Engineer: What is the target?

Analyst: A tetratricopeptide repeat-containing protein from Selenomonas ruminantium, possibly just one domain of it.

Engineer: Here are the sequences, each numbered sequentially, without antibody numbering.

Target: MNDSKEVAAYFNRGVCYMQMKSYTNALNDFNVAITINPKFANGYLYYMRGNTYGILGDFDKAIVDHKKALEINPNFEEARRSLQADYENMKMRG

Starting nanobody: QVQLVESGGGLVQAGDSLRVSCAGSGFSFSLNTMGWFRQAPGKEREFVASIFFEDVTDYADSVRGRFTISRDNAESMMYLQMNSLKPEDTAVYYCAASKIPMFFLRRVSDYDYWGQGTQVTVSS

This is the structural model for those sequences.
Amino acid sequence: MNDSKEVAAYFNRGVCYMQMKSYTNALNDFNVAITINPKFANGYLYYMRGNTYGILGDFDKAIVDHKKALEINPNFEEARRSLQADYENMKMRG
Amino acid sequence: QVQLVESGGGLVQAGDSLRVSCAGSGFSFSLNTMGWFRQAPGKEREFVASIFFEDVTDYADSVRGRFTISRDNAESMMYLQMNSLKPEDTAVYYCAASKIPMFFLRRVSDYDYWGQGTQVTVSS
């Protein structure tokens, strides 16, 4: 099995878990996908894991992941907006 | 409102190349899985190619190496470059988009939005 299909299988299951609001299970699958190939899909894996951390209120980890998405893909505008939101959420600590 | 509009179909000879295009509006083009499907007369709609995010692509075996999917997110366009066309490629070609951000979506049921189609006819 090539790495792209294995990464995709774990990622896609993680997305299913996100839709079920099973966020811890989603993180587990995104972690495996990132471990297999951290640069797959040009920053998108980190973008989604960061979003999941943000939903869980773990803004420190969300910031790390959204920054990593931007390191891989400087033109990833959705990640940039999410990073800005992470900073705002952390400051307001709501 | 999401809209997908195909263009670029036509009549060509076997061995020719043709590019079909899909103009999209009403959704984030860069975050959706986009795909091309085709339907020959009397047959079911079948998967041709998909692209997720920027460059994660997938192809049906019957077109791999001959067709190339691509997109231009700044212009909200997706393309299918079809080289070495065969009469078997004759079909209505449909642009499709999925709301679910997953890789390698191949089933008609995986896609939520559809264009009206553009006819490609390949004569021998």

Where is the site?

Analyst: It spans helical target residues, including A8, F11, N12, V15 and Y44, and loop residues F40, A41, N42, N73 and F76. All structures and outcomes here are computed, with no experimental check. Each step is compared with the reference, the best design so far.

Engineer: Say we put F52Y/F53Y into the binder's CDR2. Gain, loss, or no real change?

Analyst: A predicted loss. Y52 adds a hydrogen bond to the target's Y44, but Y53 keeps only Y44 and F76 of the four target residues F53 touches, losing A41 and N42. The added hydroxyls may suit this surface less than plain rings do.

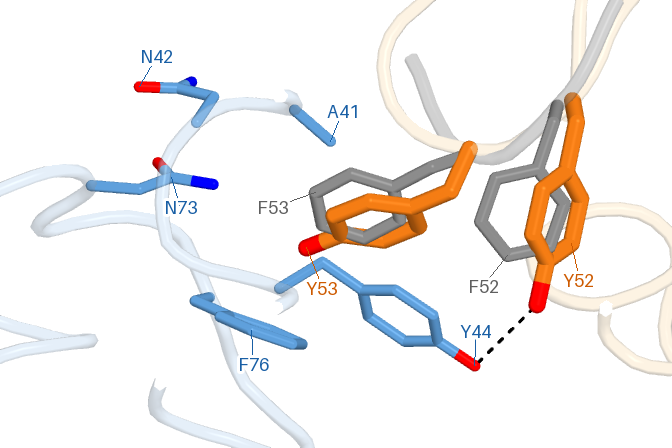
F52Y/F53Y near target A41, N42, Y44 and F76, with old side chains gray, new ones orange and target residues blue. The close-ups each come from a single predicted structure, whose polar contacts are dashed; the discussion ignores those that don't recur across predictions.

Engineer: True or false: F53Y/I100G changes binding very little.

Analyst: False; predicted binding deteriorates sharply, and the binder has no reliable placement. I100, in CDR3, only grazes the target's V15 and Q19. Glycine might loosen that loop, but its effect cannot be separated from the tyrosine's.

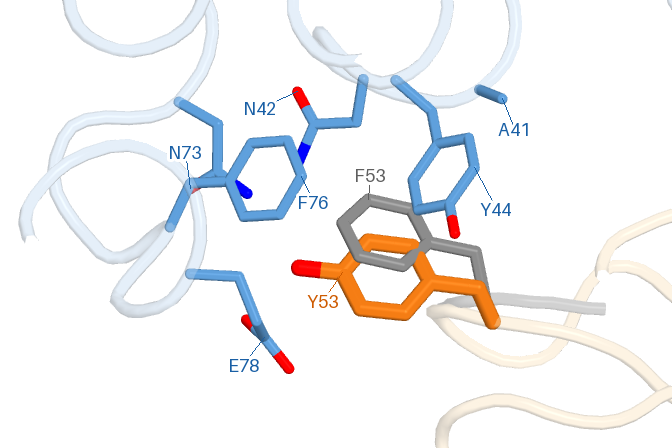
F53Y beside target N42, Y44 and F76.

Engineer: Does F53Y/F103W bind more tightly than the reference?

Analyst: No, less tightly, by prediction. In CDR3, W103 keeps all of F103's target contacts and adds V7. Y53 gains a hydrogen bond to the target's N73 but again leaves A41 and N42. The extra contacts bring no net benefit.

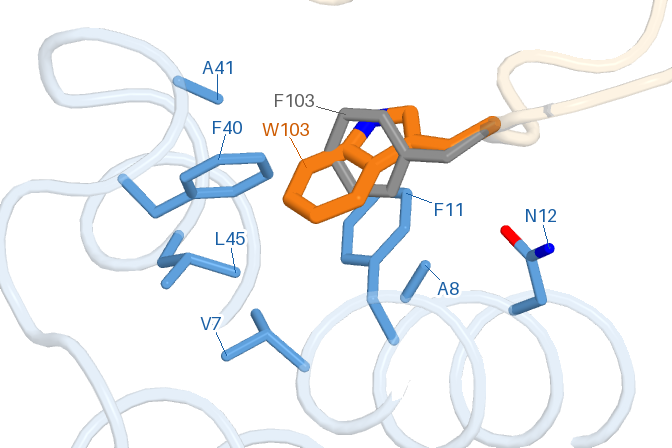
F103W among target V7, A8, F11 and F40.

Engineer: S28P/S30E, in CDR1: gain, loss, or no real change?

Analyst: No real change is predicted. P28 gives up a faint contact with the target's E78, and E30 replaces a hydrogen bond to it with a nearby like charge. Binder P101 meanwhile reaches target Y44. This edge of the interface seems tolerant, and the reference stays.

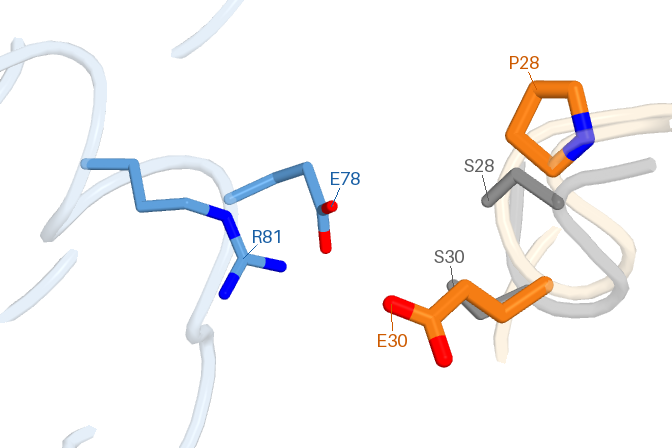
S28P/S30E near target E78 and R81.

Engineer: True or false: E54N/M102V makes little difference.

Analyst: False; predicted binding falls steeply, with no dependable pose. In the reference, E54 hydrogen-bonds to the target's N42 and N73, while M102 lies across its N12, V15 and C16. Both replacements are shorter and may fail to reach.

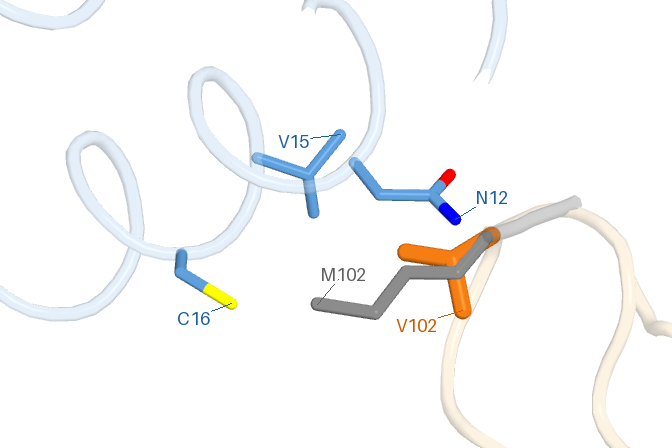
M102V by target N12, V15 and C16.

Engineer: Does E54L/F103M bind more tightly?

Analyst: Yes, much more tightly in the prediction, and it becomes the reference. L54 trades both hydrogen bonds for packing against the target's N42. M103 keeps target A8, F11, F40 and the backbone hydrogen bond to N12, while letting go of A41 and L45. Binder F52 now reaches target F11. Flexible methionine may seat the loop better, and leucine avoids the cost of stripping water from a charge, but neither can take the credit alone.

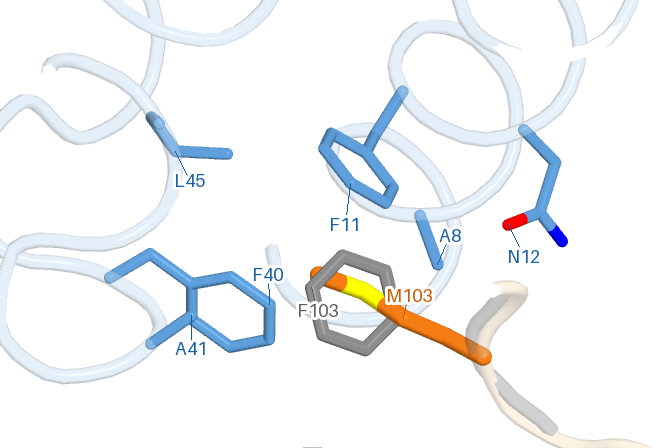
F103M among target A8, F11, N12 and F40.

Engineer: Say we add N32V/F104V. Gain, loss, or neither?

Analyst: A large predicted loss, leaving the placement uncertain. N32, in CDR1, has no stable target contact to lose, whereas F104, in CDR3, rests against the target's K5 and A8. Shrinking that ring is the likelier cause.

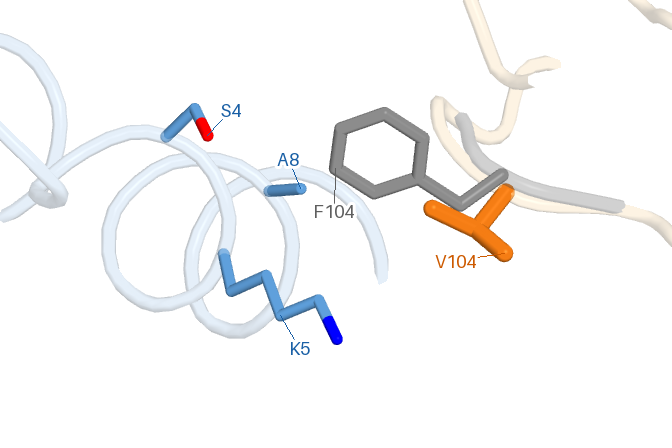
F104V overlaid on the reference pose, near target S4, K5 and A8.

Engineer: True or false: M102L/M103F barely changes binding.

Analyst: False; modelled binding deteriorates greatly. L102 keeps the target's N12 and V15 but misses C16, while the restored F103 regains A41. Methionine's long, unbranched chain may fit better at one or both positions, though these modest contact changes hardly explain the size of the drop.

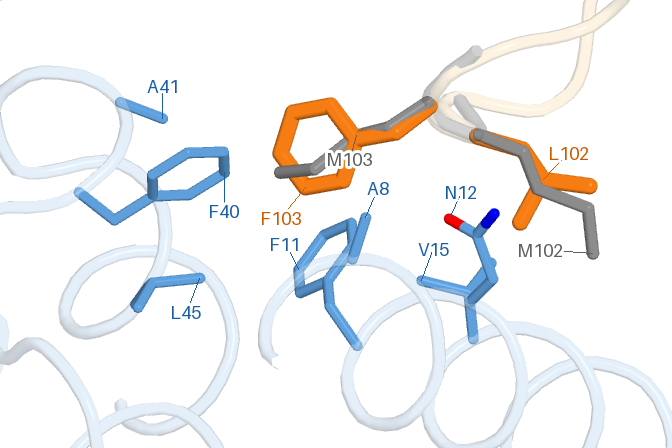
M102L/M103F against target A8, F11, N12 and V15.

Engineer: Does S30N/P101Y bind more tightly?

Analyst: No, far less tightly by prediction, with no trustworthy pose. S30 only brushes the target's E78, but P101 sits against its V15. Tyrosine adds bulk and removes proline's backbone constraint, either of which could disturb CDR3.

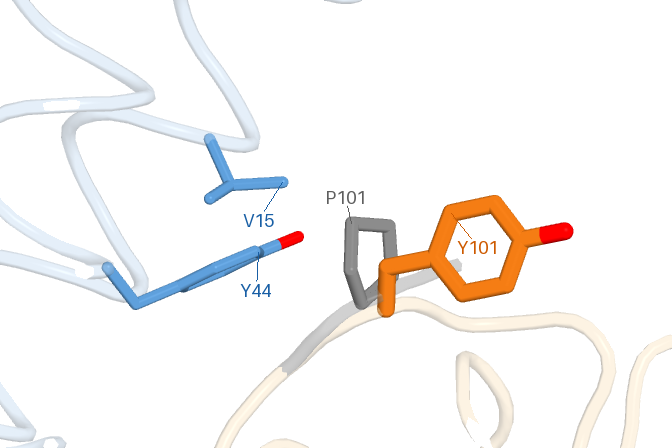
P101Y near target V15 and Y44.

Engineer: I100F/F104P: gain, loss, or no real change?

Analyst: A large predicted loss, again without a settled placement. Phenylalanine enlarges a side chain that scarcely meets the target's V15. Proline removes the ring covering target K5 and A8 and may also bend the loop.

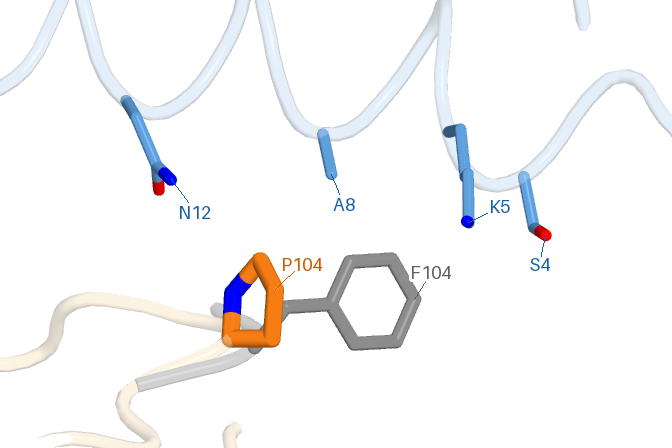
F104P overlaid on the reference pose, near target K5, A8 and N12.

Engineer: True or false: N32Y/F53Q leaves binding much the same.

Analyst: False; predicted binding deteriorates markedly. Y32, like N32, finds no lasting contact. Q53 touches the target's A41 and Y44 but loses N42 and F76. Binder F52 and D55 also pick up target A41, D55 with a hydrogen bond to its backbone, yet this apparently cannot replace a ring between two target aromatics.

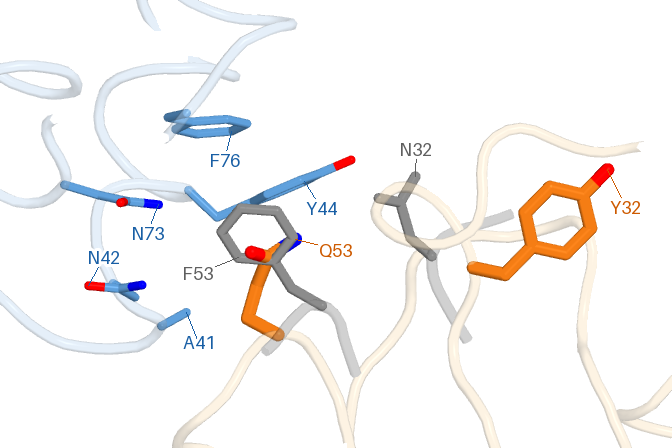
N32Y/F53Q near target A41, Y44 and F76.

Engineer: Does F52V/F53L bind more tightly?

Analyst: No, the prediction is much weaker binding. V52 loses the target's F11 and Y44. L53 contacts F11, A41 and Y44, abandoning N42 and F76. Being hydrophobic seems insufficient here; the size and flat faces of the rings probably matter.

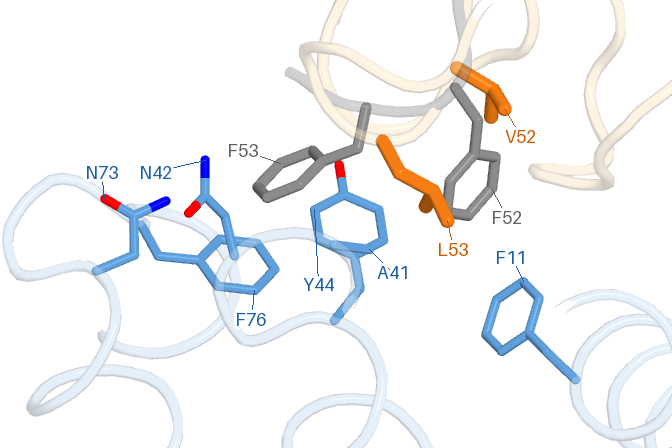
F52V/F53L by target F11, Y44 and F76.

Engineer: Say we introduce F53M/M103R. Gain, loss, or neither?

Analyst: A large predicted loss, with no reliable pose. M53 removes the ring facing the target's Y44 and F76, and R103 brings a charge to the nonpolar patch of target A8, F11 and F40. Either could be responsible.

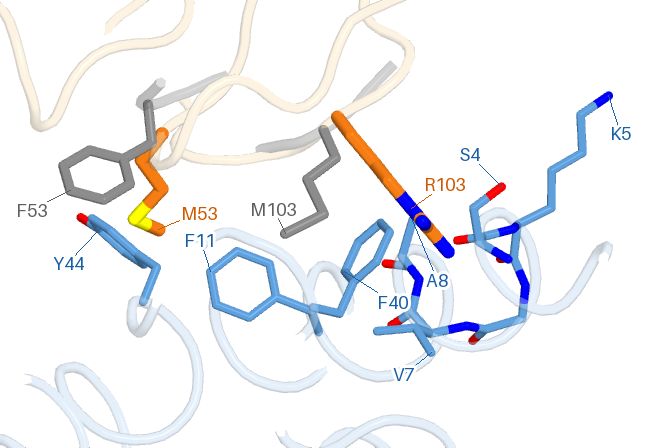
F53M/M103R overlaid on the reference pose, near target A8, F11, F40 and Y44.

Engineer: True or false: F29W/N32V changes binding very little.

Analyst: False; predicted binding improves, making this the new reference. Neither original CDR1 residue holds a stable contact. Now V32 packs against the target's Y44, W29 grazes its E78, and binder F52 adds target A41. Valine plausibly extends the nonpolar cover around Y44, though tryptophan may contribute. This also points toward F104V as the trouble in the earlier N32V pairing.

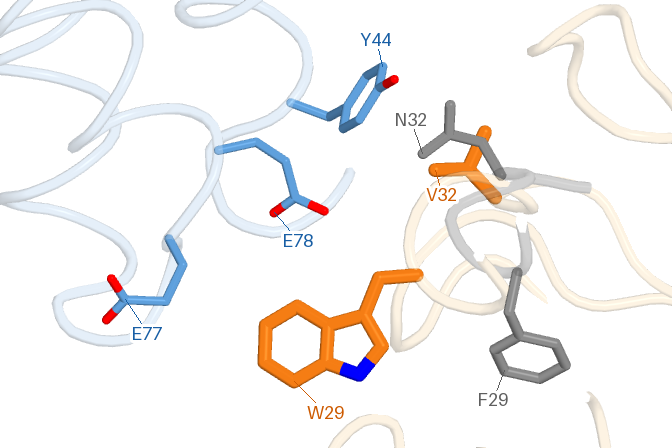
F29W/N32V near target Y44, E77 and E78.

Engineer: Does I100G/M103F bind more tightly?

Analyst: No, far less tightly by prediction, and the pose is uncertain. Glycine removes light contacts with the target's V15 and Q19, while phenylalanine puts a rigid ring back beside its A8, F11 and F40. Both reversions to F103 fare badly, though each comes with another substitution.

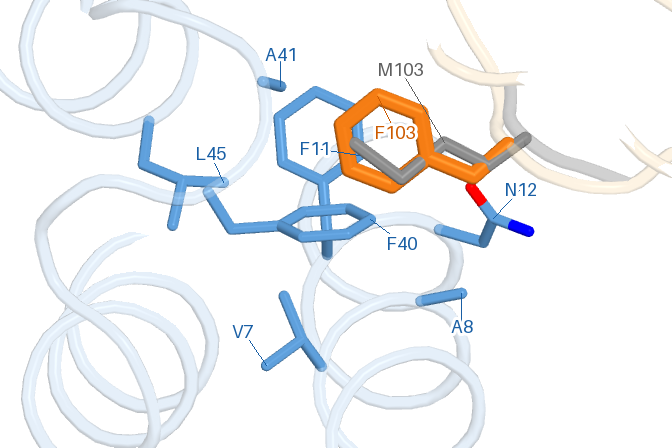
M103F among target A8, F11, F40 and L45.

Engineer: L54E/I100G: gain, loss, or no real change?

Analyst: A predicted loss. E54 recovers its hydrogen bonds to the target's N42 and N73, G100 makes no lasting contact, and binder P101 gains target Y44. The pose survives, so glycine alone need not destroy it, but the restored hydrogen bonds do not rescue the pair.

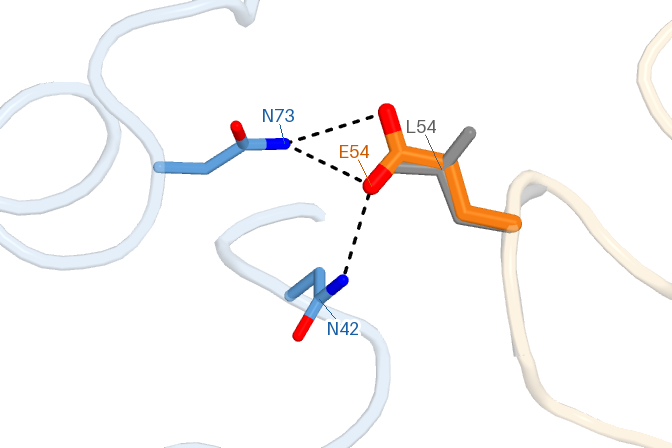
L54E beside target N42 and N73.

Engineer: True or false: L54I/P101L has little effect.

Analyst: False; predicted binding deteriorates sharply. I54 still packs against the target's N42, but L101 only skims its F11, V15 and Y44, where proline sits firmly on V15. As with tyrosine, losing proline's compact, rigid shape is the likelier explanation.

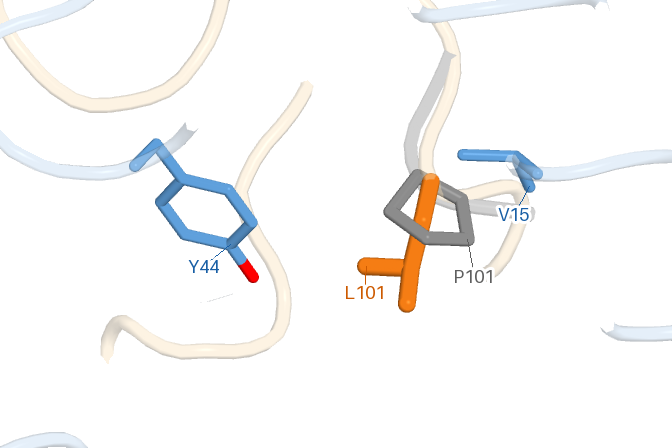
P101L near target V15 and Y44.

Engineer: Does F53G/M102R bind more tightly?

Analyst: No, much less tightly, as modelled. G53 keeps just a trace of contact with the target's Y44, and neighbouring binder L54 loses target N42. R102 retains target N12 and V15 but misses C16 and adds a charge. Both loops appear to lose their fit.

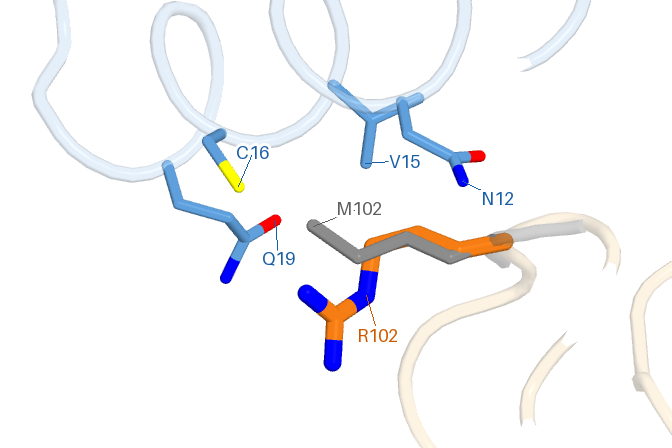
M102R by target N12, V15, C16 and Q19.

Engineer: Which design is best overall?

Analyst: The one carrying F29W/N32V/E54L/F103M. It is predicted to bind far better than the start, with a confidently modelled interface.

Final sequence: QVQLVESGGGLVQAGDSLRVSCAGSGFSWSLVTMGWFRQAPGKEREFVASIFFLDVTDYADSVRGRFTISRDNAESMMYLQMNSLKPEDTAVYYCAASKIPMMFLRRVSDYDYWGQGTQVTVSS

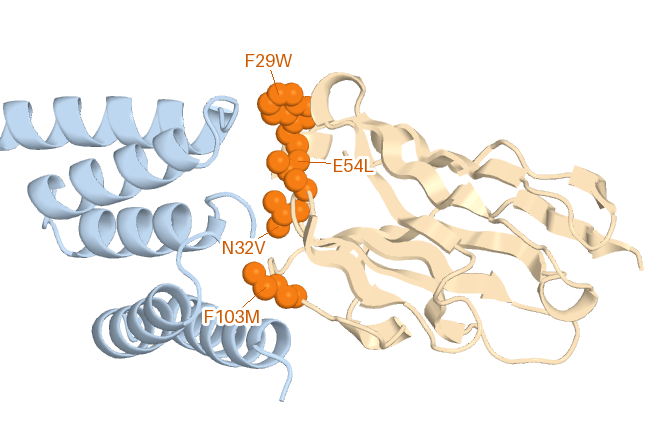
The final complex, with the target pale blue, the binder pale orange and side chains that differ from the start as orange spheres.

Engineer: So what does this target want from a binder?

Analyst: The predictions favor a mostly nonpolar surface, though paired substitutions make each preference an inference. In CDR2, they favor phenylalanines at 52 and 53, covering target F11, Y44 and F76, with leucine at 54 against target N42 and V56 on target F40 and A41. In CDR1, valine at 32, introduced with W29, adds cover on target Y44.

In CDR3, they favor proline at 101 on target V15, methionine at 102 reaching target C16, methionine at 103 on target A8, F11 and F40 with its backbone bonded to N12, and phenylalanine at 104 over target K5 and A8.

They disfavor polar or smaller replacements for the three phenylalanines, arginine at 102 or 103, glycine at 100, and bulkier residues at 101. Trading close packing for extra hydrogen bonds brings no predicted gain in these designs.